# Reading a minibinder interface through its mutations

Our target is restriction endonuclease subunit S from Lactobacillales, possibly just one domain of it.

Target sequence: MTGQDLKNSILQLAIQGKLVEQREEEGTAKELLEKIEAEKKQLIKEGKIKKQKALPDIKEDEIPFDIPKSWEWVRFGEMVNFNMGKTPPRSEPKYWKDDYNWVSIADMISDGYILETKEKISEIALNEKFKMSLVPKGTLLMSFKLTVGRVSILDIDAVHNEAIISIYPYADLEESIRNYLFTMLPLLSTYGETKGAIKGKTLNSTSLNNLLIPLPH

Starting minibinder: MDLYKVKVKSLKELKEFVEAVFKRYPGDPEERAKVFEAFLERNFGGDPDFPQAKANFREIQQEAKENGLSAEETREVLYYILRFAFARKQMRRQ

Predicted structure:
Amino acid sequence: MTGQDLKNSILQLAIQGKLVEQREEEGTAKELLEKIEAEKKQLIKEGKIKKQKALPDIKEDEIPFDIPKSWEWVRFGEMVNFNMGKTPPRSEPKYWKDDYNWVSIADMISDGYILETKEKISEIALNEKFKMSLVPKGTLLMSFKLTVGRVSILDIDAVHNEAIISIYPYADLEESIRNYLFTMLPLLSTYGETKGAIKGKTLNSTSLNNLLIPLPH
Amino acid sequence: MDLYKVKVKSLKELKEFVEAVFKRYPGDPEERAKVFEAFLERNFGGDPDFPQAKANFREIQQEAKENGLSAEETREVLYYILRFAFARKQMRRQ
Repeated sequence: MTGQDLKNSILQLAIQGKLVEQREEEGTAKELLEKIEAEKKQLIKEGKIKKQKALPDIKEDEIPFDIPKSWEWVRFGEMVNFNMGKTPPRSEPKYWKDDYNWVSIADMISDGYILETKEKISEIALNEKFKMSLVPKGTLLMSFKLTVGRVSILDIDAVHNEAIISIYPYADLEESIRNYLFTMLPLLSTYGETKGAIKGKTLNSTSLNNLLIPLPH
Repeated sequence: MDLYKVKVKSLKELKEFVEAVFKRYPGDPEERAKVFEAFLERNFGGDPDFPQAKANFREIQQEAKENGLSAEETREVLYYILRFAFARKQMRRQ
């Protein structure tokens, strides 16, 4: 048994809900999903998000492992809103000034916090490429192209490139769902590496929306 | 700081705590186990799952030692378990 094999076994117990016992008086993941759907409906009514296309039903053969009865498999796009970033044209010096933080893969701190960025963009770039909208401190970022499943939490306001998504969970009281995803997303990536499910795959917004997340209460 | 008396309110503080324990006791898994037990009591002691979580945490530390995990590999595993427990506790309060 290698050290990696032991880590995978321990992490598997965590993602299967066997590491901490499920209490009988707990609610179910279905109850959390109802809160998520209620918030999504309210945000659509308020014009803050657009109504999304329905994601495909989850087929039995997509399910990678068993989870507790009180848990549910959920598609990532049903539980979060996420955004890809952009890279302003590097040939245009007007976009590259020391005004605003711009996160690239090189700035991602595995399982950690981003305190600074190597590059910054101008206010012109923020306006023209990011609609004058910064991703706020505390937002979960995930890489998905070159270093799949690396997660960081912003400790600064920033924007980011297109190899990274910013993740905004619905119904996320006190950042509890963010904290769950911060733990679970790298575990799911590591599990896929050992079982071949996610390893080496090119992801896009469609495949990201369709990712299966085991959701506890 | 007295690592035996730490409370955390965020994942950032949890990360800092775990790193500090391994920095203080890099070659002393027995002292680390005592510190983590005090931490679990102080941060989760009122949780009905605490006795099982404490037993699981001890077992995982023993397995890491028996399988020859490095201090860094052990830290990574324990950090994931504690992050999971912290997030689950937050979710249960909703």

Every structure and every verdict on binding here is a computed prediction, untested by experiment.

## R93->K

We look first at R93->K, and the predicted call is that it does essentially nothing to binding. R93, in the binder's terminal loop, forms a salt bridge with target E174. Lysine keeps the charge but finds no stable partner, which suggests that this bridge is worth little. The starting design remains the baseline.

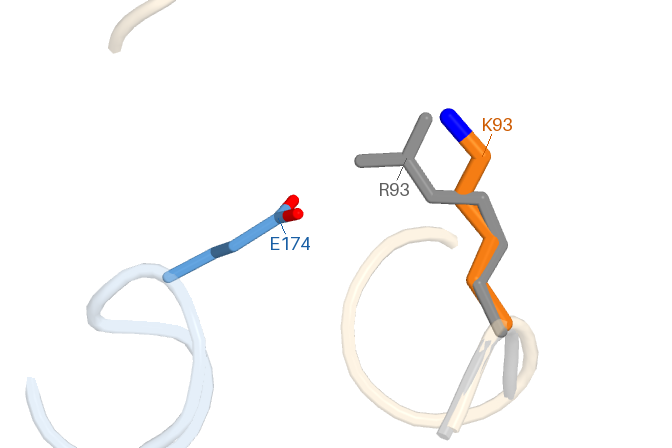
R93->K beside target E174, with the old side chain in gray, the new one in orange and target residues in blue. Each close-up shows one of several predicted models, with close polar atoms joined by dashes; the text counts only contacts that most of the models share.

## E76->K

The predicted effect of E76->K on binding, judged against the baseline, is neutral. Binder E76, on helix 4, pairs with target K7. Reversing the charge ends that salt bridge and leaves no lasting contact. This pair also looks dispensable, perhaps because water competes well for both charges. We keep glutamate.

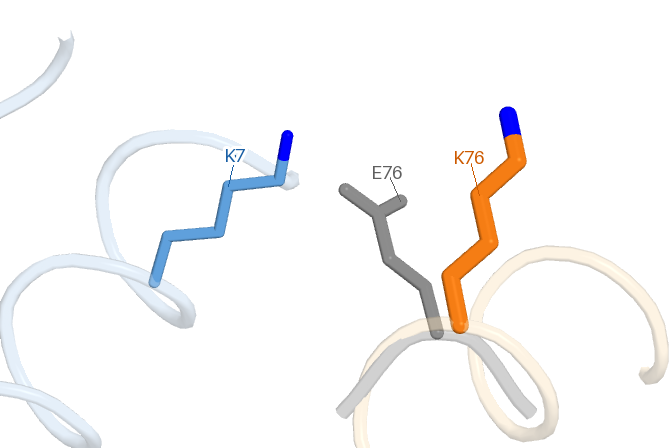
E76->K beside target K7.

## K12->Q

With K12->Q, the modelled association with the target seems to deteriorate sharply. From binder helix 1, K12 lies against target Y113, hydrogen-bonds to it through its own backbone, and forms a salt bridge with target D155. Glutamine keeps both Y113 interactions but has no charge to offer D155. Some other contacts shift too, but the likely lesson is that this salt bridge matters. The baseline stands.

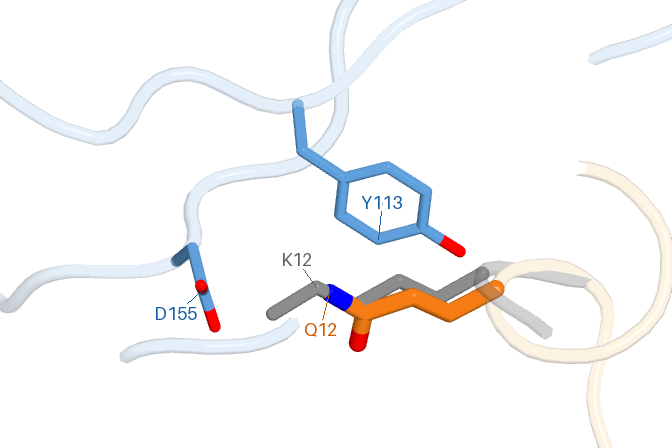
K12->Q with target Y113 and D155.

## E73->Q

The expected effect of E73->Q on affinity is detrimental. On binder helix 4, E73 only grazes target K7, while the neutral glutamine rests against target G3. Elsewhere, binder Y80 loses target P186 and binder F84 loses target V20. We may be giving up a loose electrostatic attraction, but the local contacts don't really explain the drop. E73 stays.

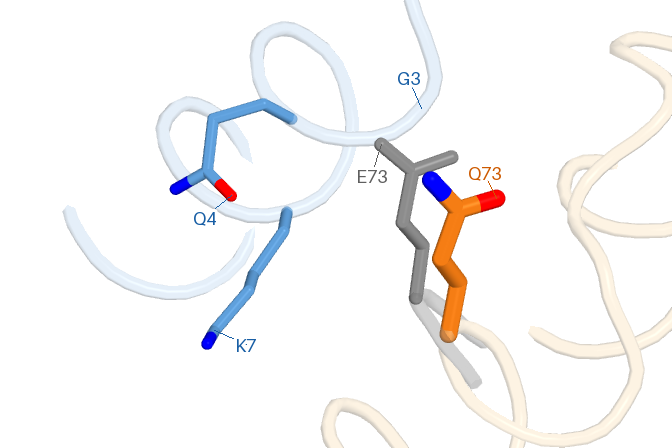
E73->Q near target G3, Q4 and K7.

## Q94->K

Relative to the baseline, Q94->K lowers predicted affinity. The binder's last residue, Q94, touches target L173 and hydrogen-bonds to its backbone, as well as to target S176 and K35. Lysine holds none of these. An amide can both donate and accept hydrogen bonds, which may suit this spot better than a flexible cation does. We leave this mutant behind.

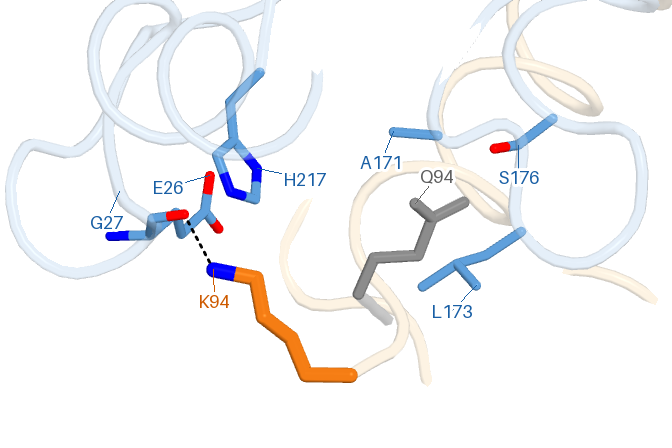
Q94->K with target residues including L173, S176 and H217.

## R92->W

Next is R92->W, and the predicted call is that it greatly reduces binding. In the binder's terminal loop, R92 forms a salt bridge with target E26 and a hydrogen bond to the backbone of target E21, although it sits near the like-charged target R23. Tryptophan keeps only its packing against E26. A bulky ring seems a poor replacement for those polar interactions in this baseline, so arginine stays.

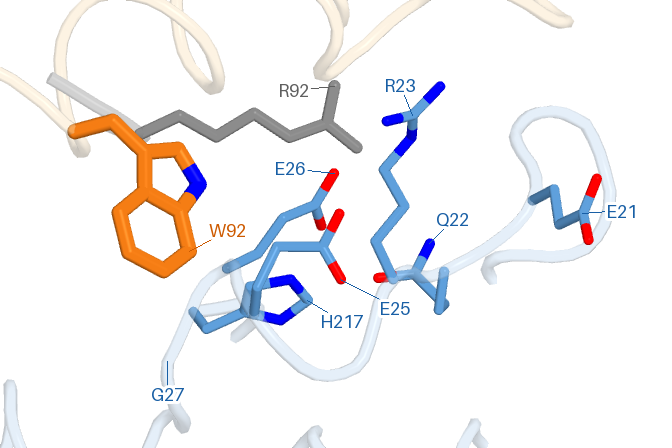
R92->W with target residues including E21, R23 and E26.

## R83->K

The computed effect of R83->K on binding is a reduction. R83, on binder helix 4, lies against target D111, F182 and T183, with a salt bridge to D111 and a hydrogen bond to the F182 backbone. Lysine preserves the bridge but loses that hydrogen bond and the packing against D111. Charge alone is apparently insufficient, and arginine's broad guanidinium group can serve several partners at once. The baseline is unchanged.

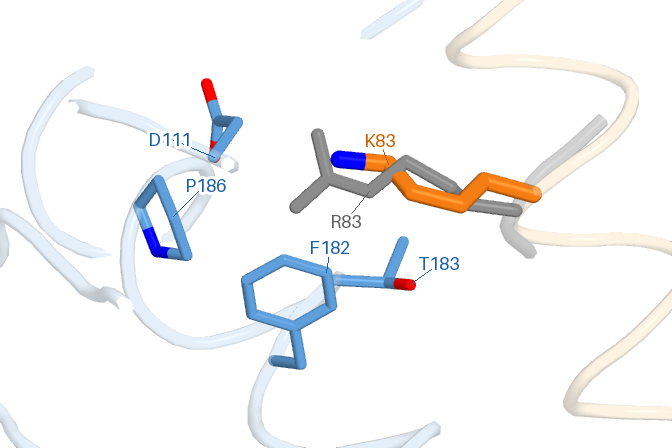
R83->K with target D111, F182, T183 and P186.

## L11->A

With L11->A, the predicted association seems to deteriorate a great deal. L11, on binder helix 1, nestles against target N179 and F182. Alanine is too short to do more than brush the surface, and it loses F182 altogether. The loss of hydrophobic packing is the probable cause, and we keep leucine.

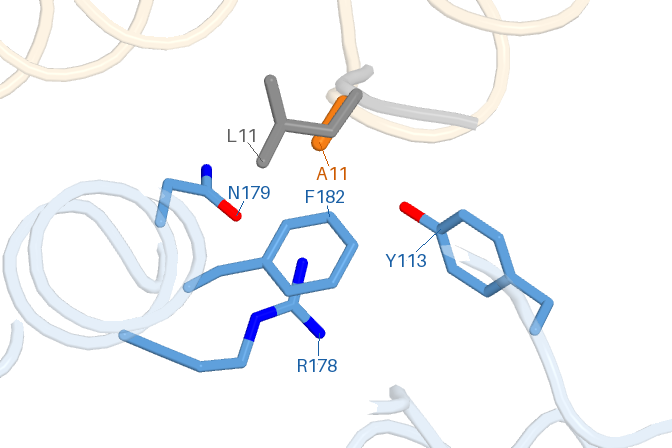
L11->A with target Y113, R178, N179 and F182.

## I81->F + F84->Y + R93->K

The expected effect of I81->F + F84->Y + R93->K on affinity is beneficial. On binder helix 4, F81 meets the same target residues as isoleucine did, I10 and L19, with a larger side chain. Y84 keeps target A14, V20 and M184, gives up W71, and adds L19, Y180 and T183. K93 again lets go of target E174. Farther away, binder F50 and P51 settle against target E21.

Fuller aromatic packing on this largely hydrophobic surface is a plausible explanation. R93->K was neutral alone, which points toward the other two mutations, but we cannot divide the credit. All three enter the new baseline.

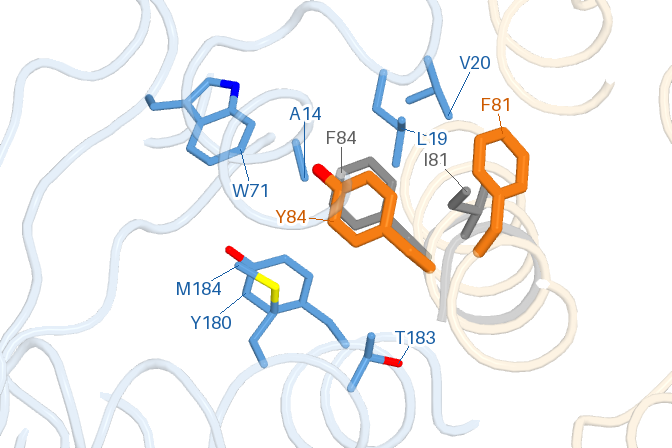
F84->Y and I81->F with target A14, L19, V20, W71, Y180, T183 and M184.

## K12->L + V77->I + R83->E

Against this baseline, K12->L + V77->I + R83->E lowers predicted affinity. Binder L12 keeps its contacts with target Y113 but cannot pair with target D155. On binder helix 4, I77 adds target K7 to valine's contacts with target G3 and L6. Binder E83 loses the hydrogen bond to the target F182 backbone and puts a negative charge beside target D111. The changes at 12 and 83 echo the earlier single mutants, although neither is isolated here. We carry none forward.

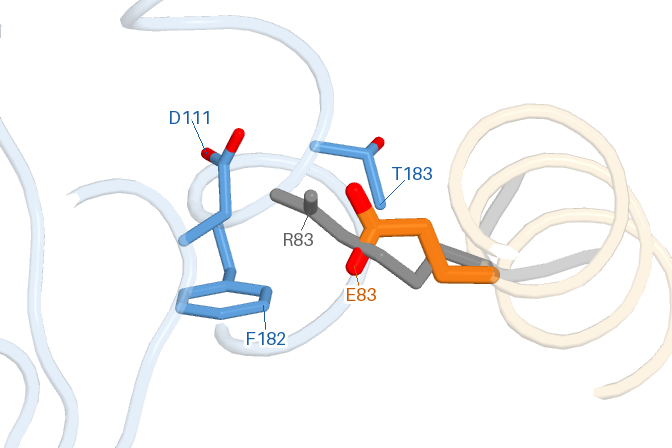
R83->E with target D111, F182 and T183.

## R92->E

For R92->E, the predicted call is no real change in binding. The binder's glutamate gives up the bonds to target E21 and E26 and now faces E26 with a like charge, but it gains a salt bridge to target R23. With both charges available on the target, position 92 can apparently trade one partner for the other. The baseline keeps arginine.

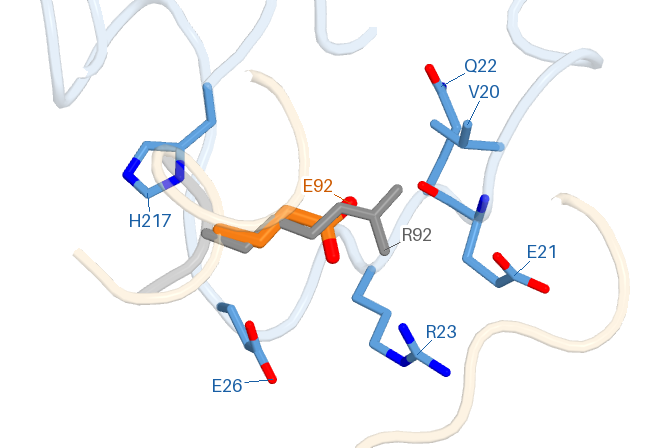
R92->E with target residues including E21, R23 and E26.

## F81->W + Q90->T + R92->N

The predicted effect of F81->W + Q90->T + R92->N on binding is a large reduction. Binder W81 still meets target I10 and L19. Q90, late in binder helix 4, hydrogen-bonds to target N179 and the backbone of target E174, and the shorter threonine loses both bonds. Binder N92 touches target E26 but has no salt bridge or bond to target E21. Lost polar contacts could account for the result, though tryptophan's bulk may also contribute. The baseline stands.

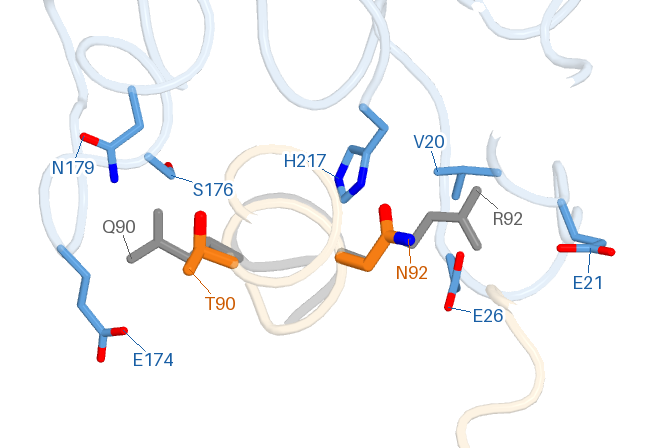
R92->N and Q90->T with target residues including E21, E26, E174, S176 and N179.

## K15->H

With K15->H, the modelled association seems to improve. On binder helix 1, lysine and histidine both lie against target Y113. A compact ring may fit the tyrosine better than a flexible charged chain, but the contacts alone don't account for the gain. It comes even as binder Q94 loses its hydrogen bond to the target L173 backbone, so that bond is probably not essential. This mutant becomes the baseline.

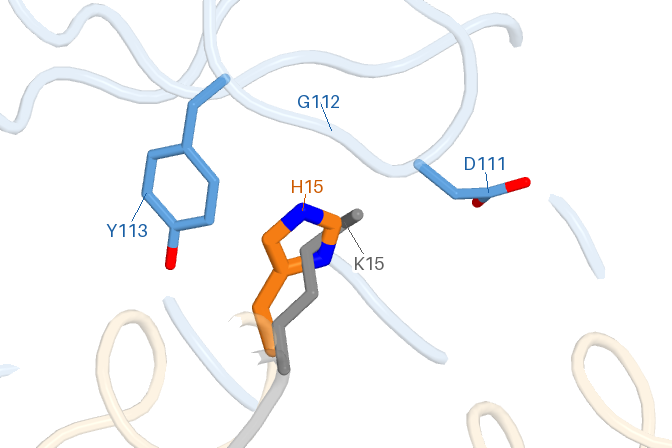
K15->H with target D111, G112 and Y113.

## N56->D

The expected effect of N56->D on affinity is strongly detrimental. From binder helix 3, N56 hydrogen-bonds to the backbone of target K18 and L19. Aspartate instead touches L19 and bonds to the backbone of target V20, while binder F50 and P51 come away from target E21. Asparagine can donate hydrogen bonds to backbone carbonyls and a carboxylate cannot, which may be why such a small change rearranges this region. We keep asparagine.

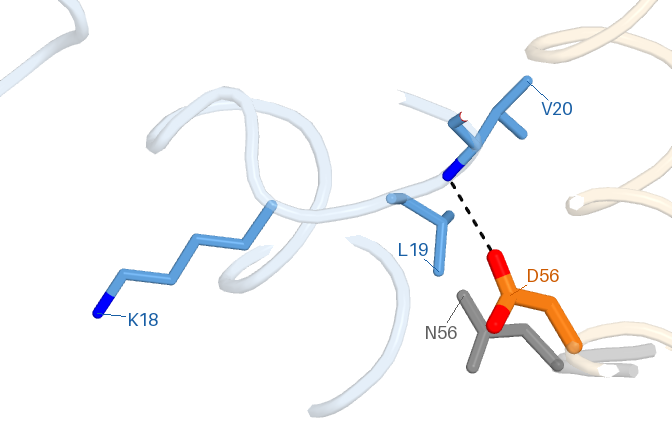
N56->D with target K18, L19 and V20.

## D49->H + A53->L + R92->Y

D49->H + A53->L + R92->Y keeps predicted affinity at about baseline. In the binder loop before helix 3, D49 makes a backbone hydrogen bond to target R23. Histidine instead lies against target V20, E21, R23 and E26, hydrogen-bonding to E26 and the E21 backbone. On binder helix 3, A53 touches target V20 and bonds through its backbone to E21, whereas leucine makes only glancing contact. Binder Y92 rests on target V20 and E26 without arginine's polar bonds.

H49 may be taking over the role of R92, so that gains and losses cancel. An aromatic residue at 92 is thus tolerable in at least one setting. We retain the baseline.

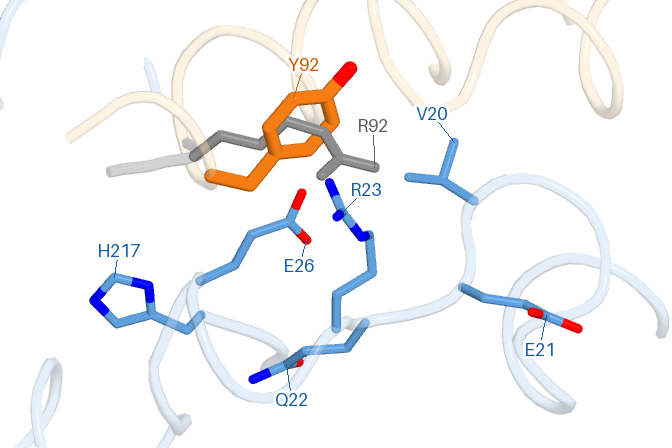
R92->Y with target residues including V20, E21, R23 and E26.

## What this target wants

The best design carries K15->H + I81->F + F84->Y + R93->K. It is predicted to bind far better than the starting design, with a confidently modelled interface.

Final minibinder: MDLYKVKVKSLKELHEFVEAVFKRYPGDPEERAKVFEAFLERNFGGDPDFPQAKANFREIQQEAKENGLSAEETREVLYYFLRYAFARKQMRKQ

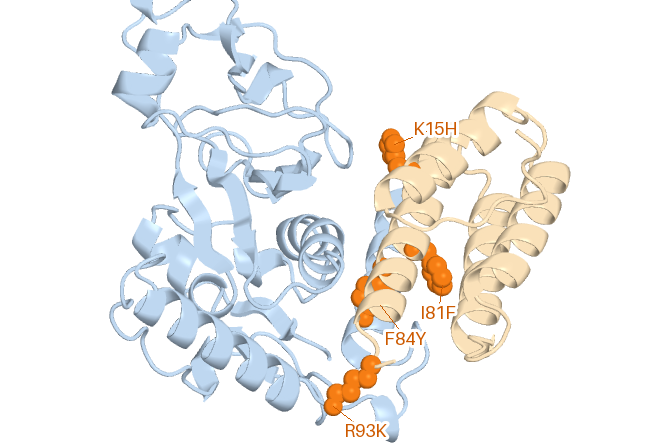
The final complex, with the target in pale blue, the binder in pale orange and the side chains changed from the start as orange spheres.

The predictions favor a well-filled hydrophobic center. On binder helix 4, F81 and Y84, supported as a pair, cover target I10, A14, L19, V20 and M184. On binder helix 1, they favor leucine at 11 against target F182, and histidine over lysine at 15 against target Y113.

Around that center, they favor specific polar groups: binder K12 for target D155, binder R83 for target D111 and the F182 backbone, and binder N56 for the backbone of target K18 and L19. Binder E73 and Q94 are worth keeping, for less clear reasons, as is Q90, although it was never changed alone.

Binder positions 76 and 93 look tolerant. Position 92 accepts either charge, and did without a salt bridge when accompanied by H49 and L53. The predictions argue against shrinking L11, removing the charge at 12, replacing R83 even with lysine, making 56 acidic, or introducing tryptophan alone at 92.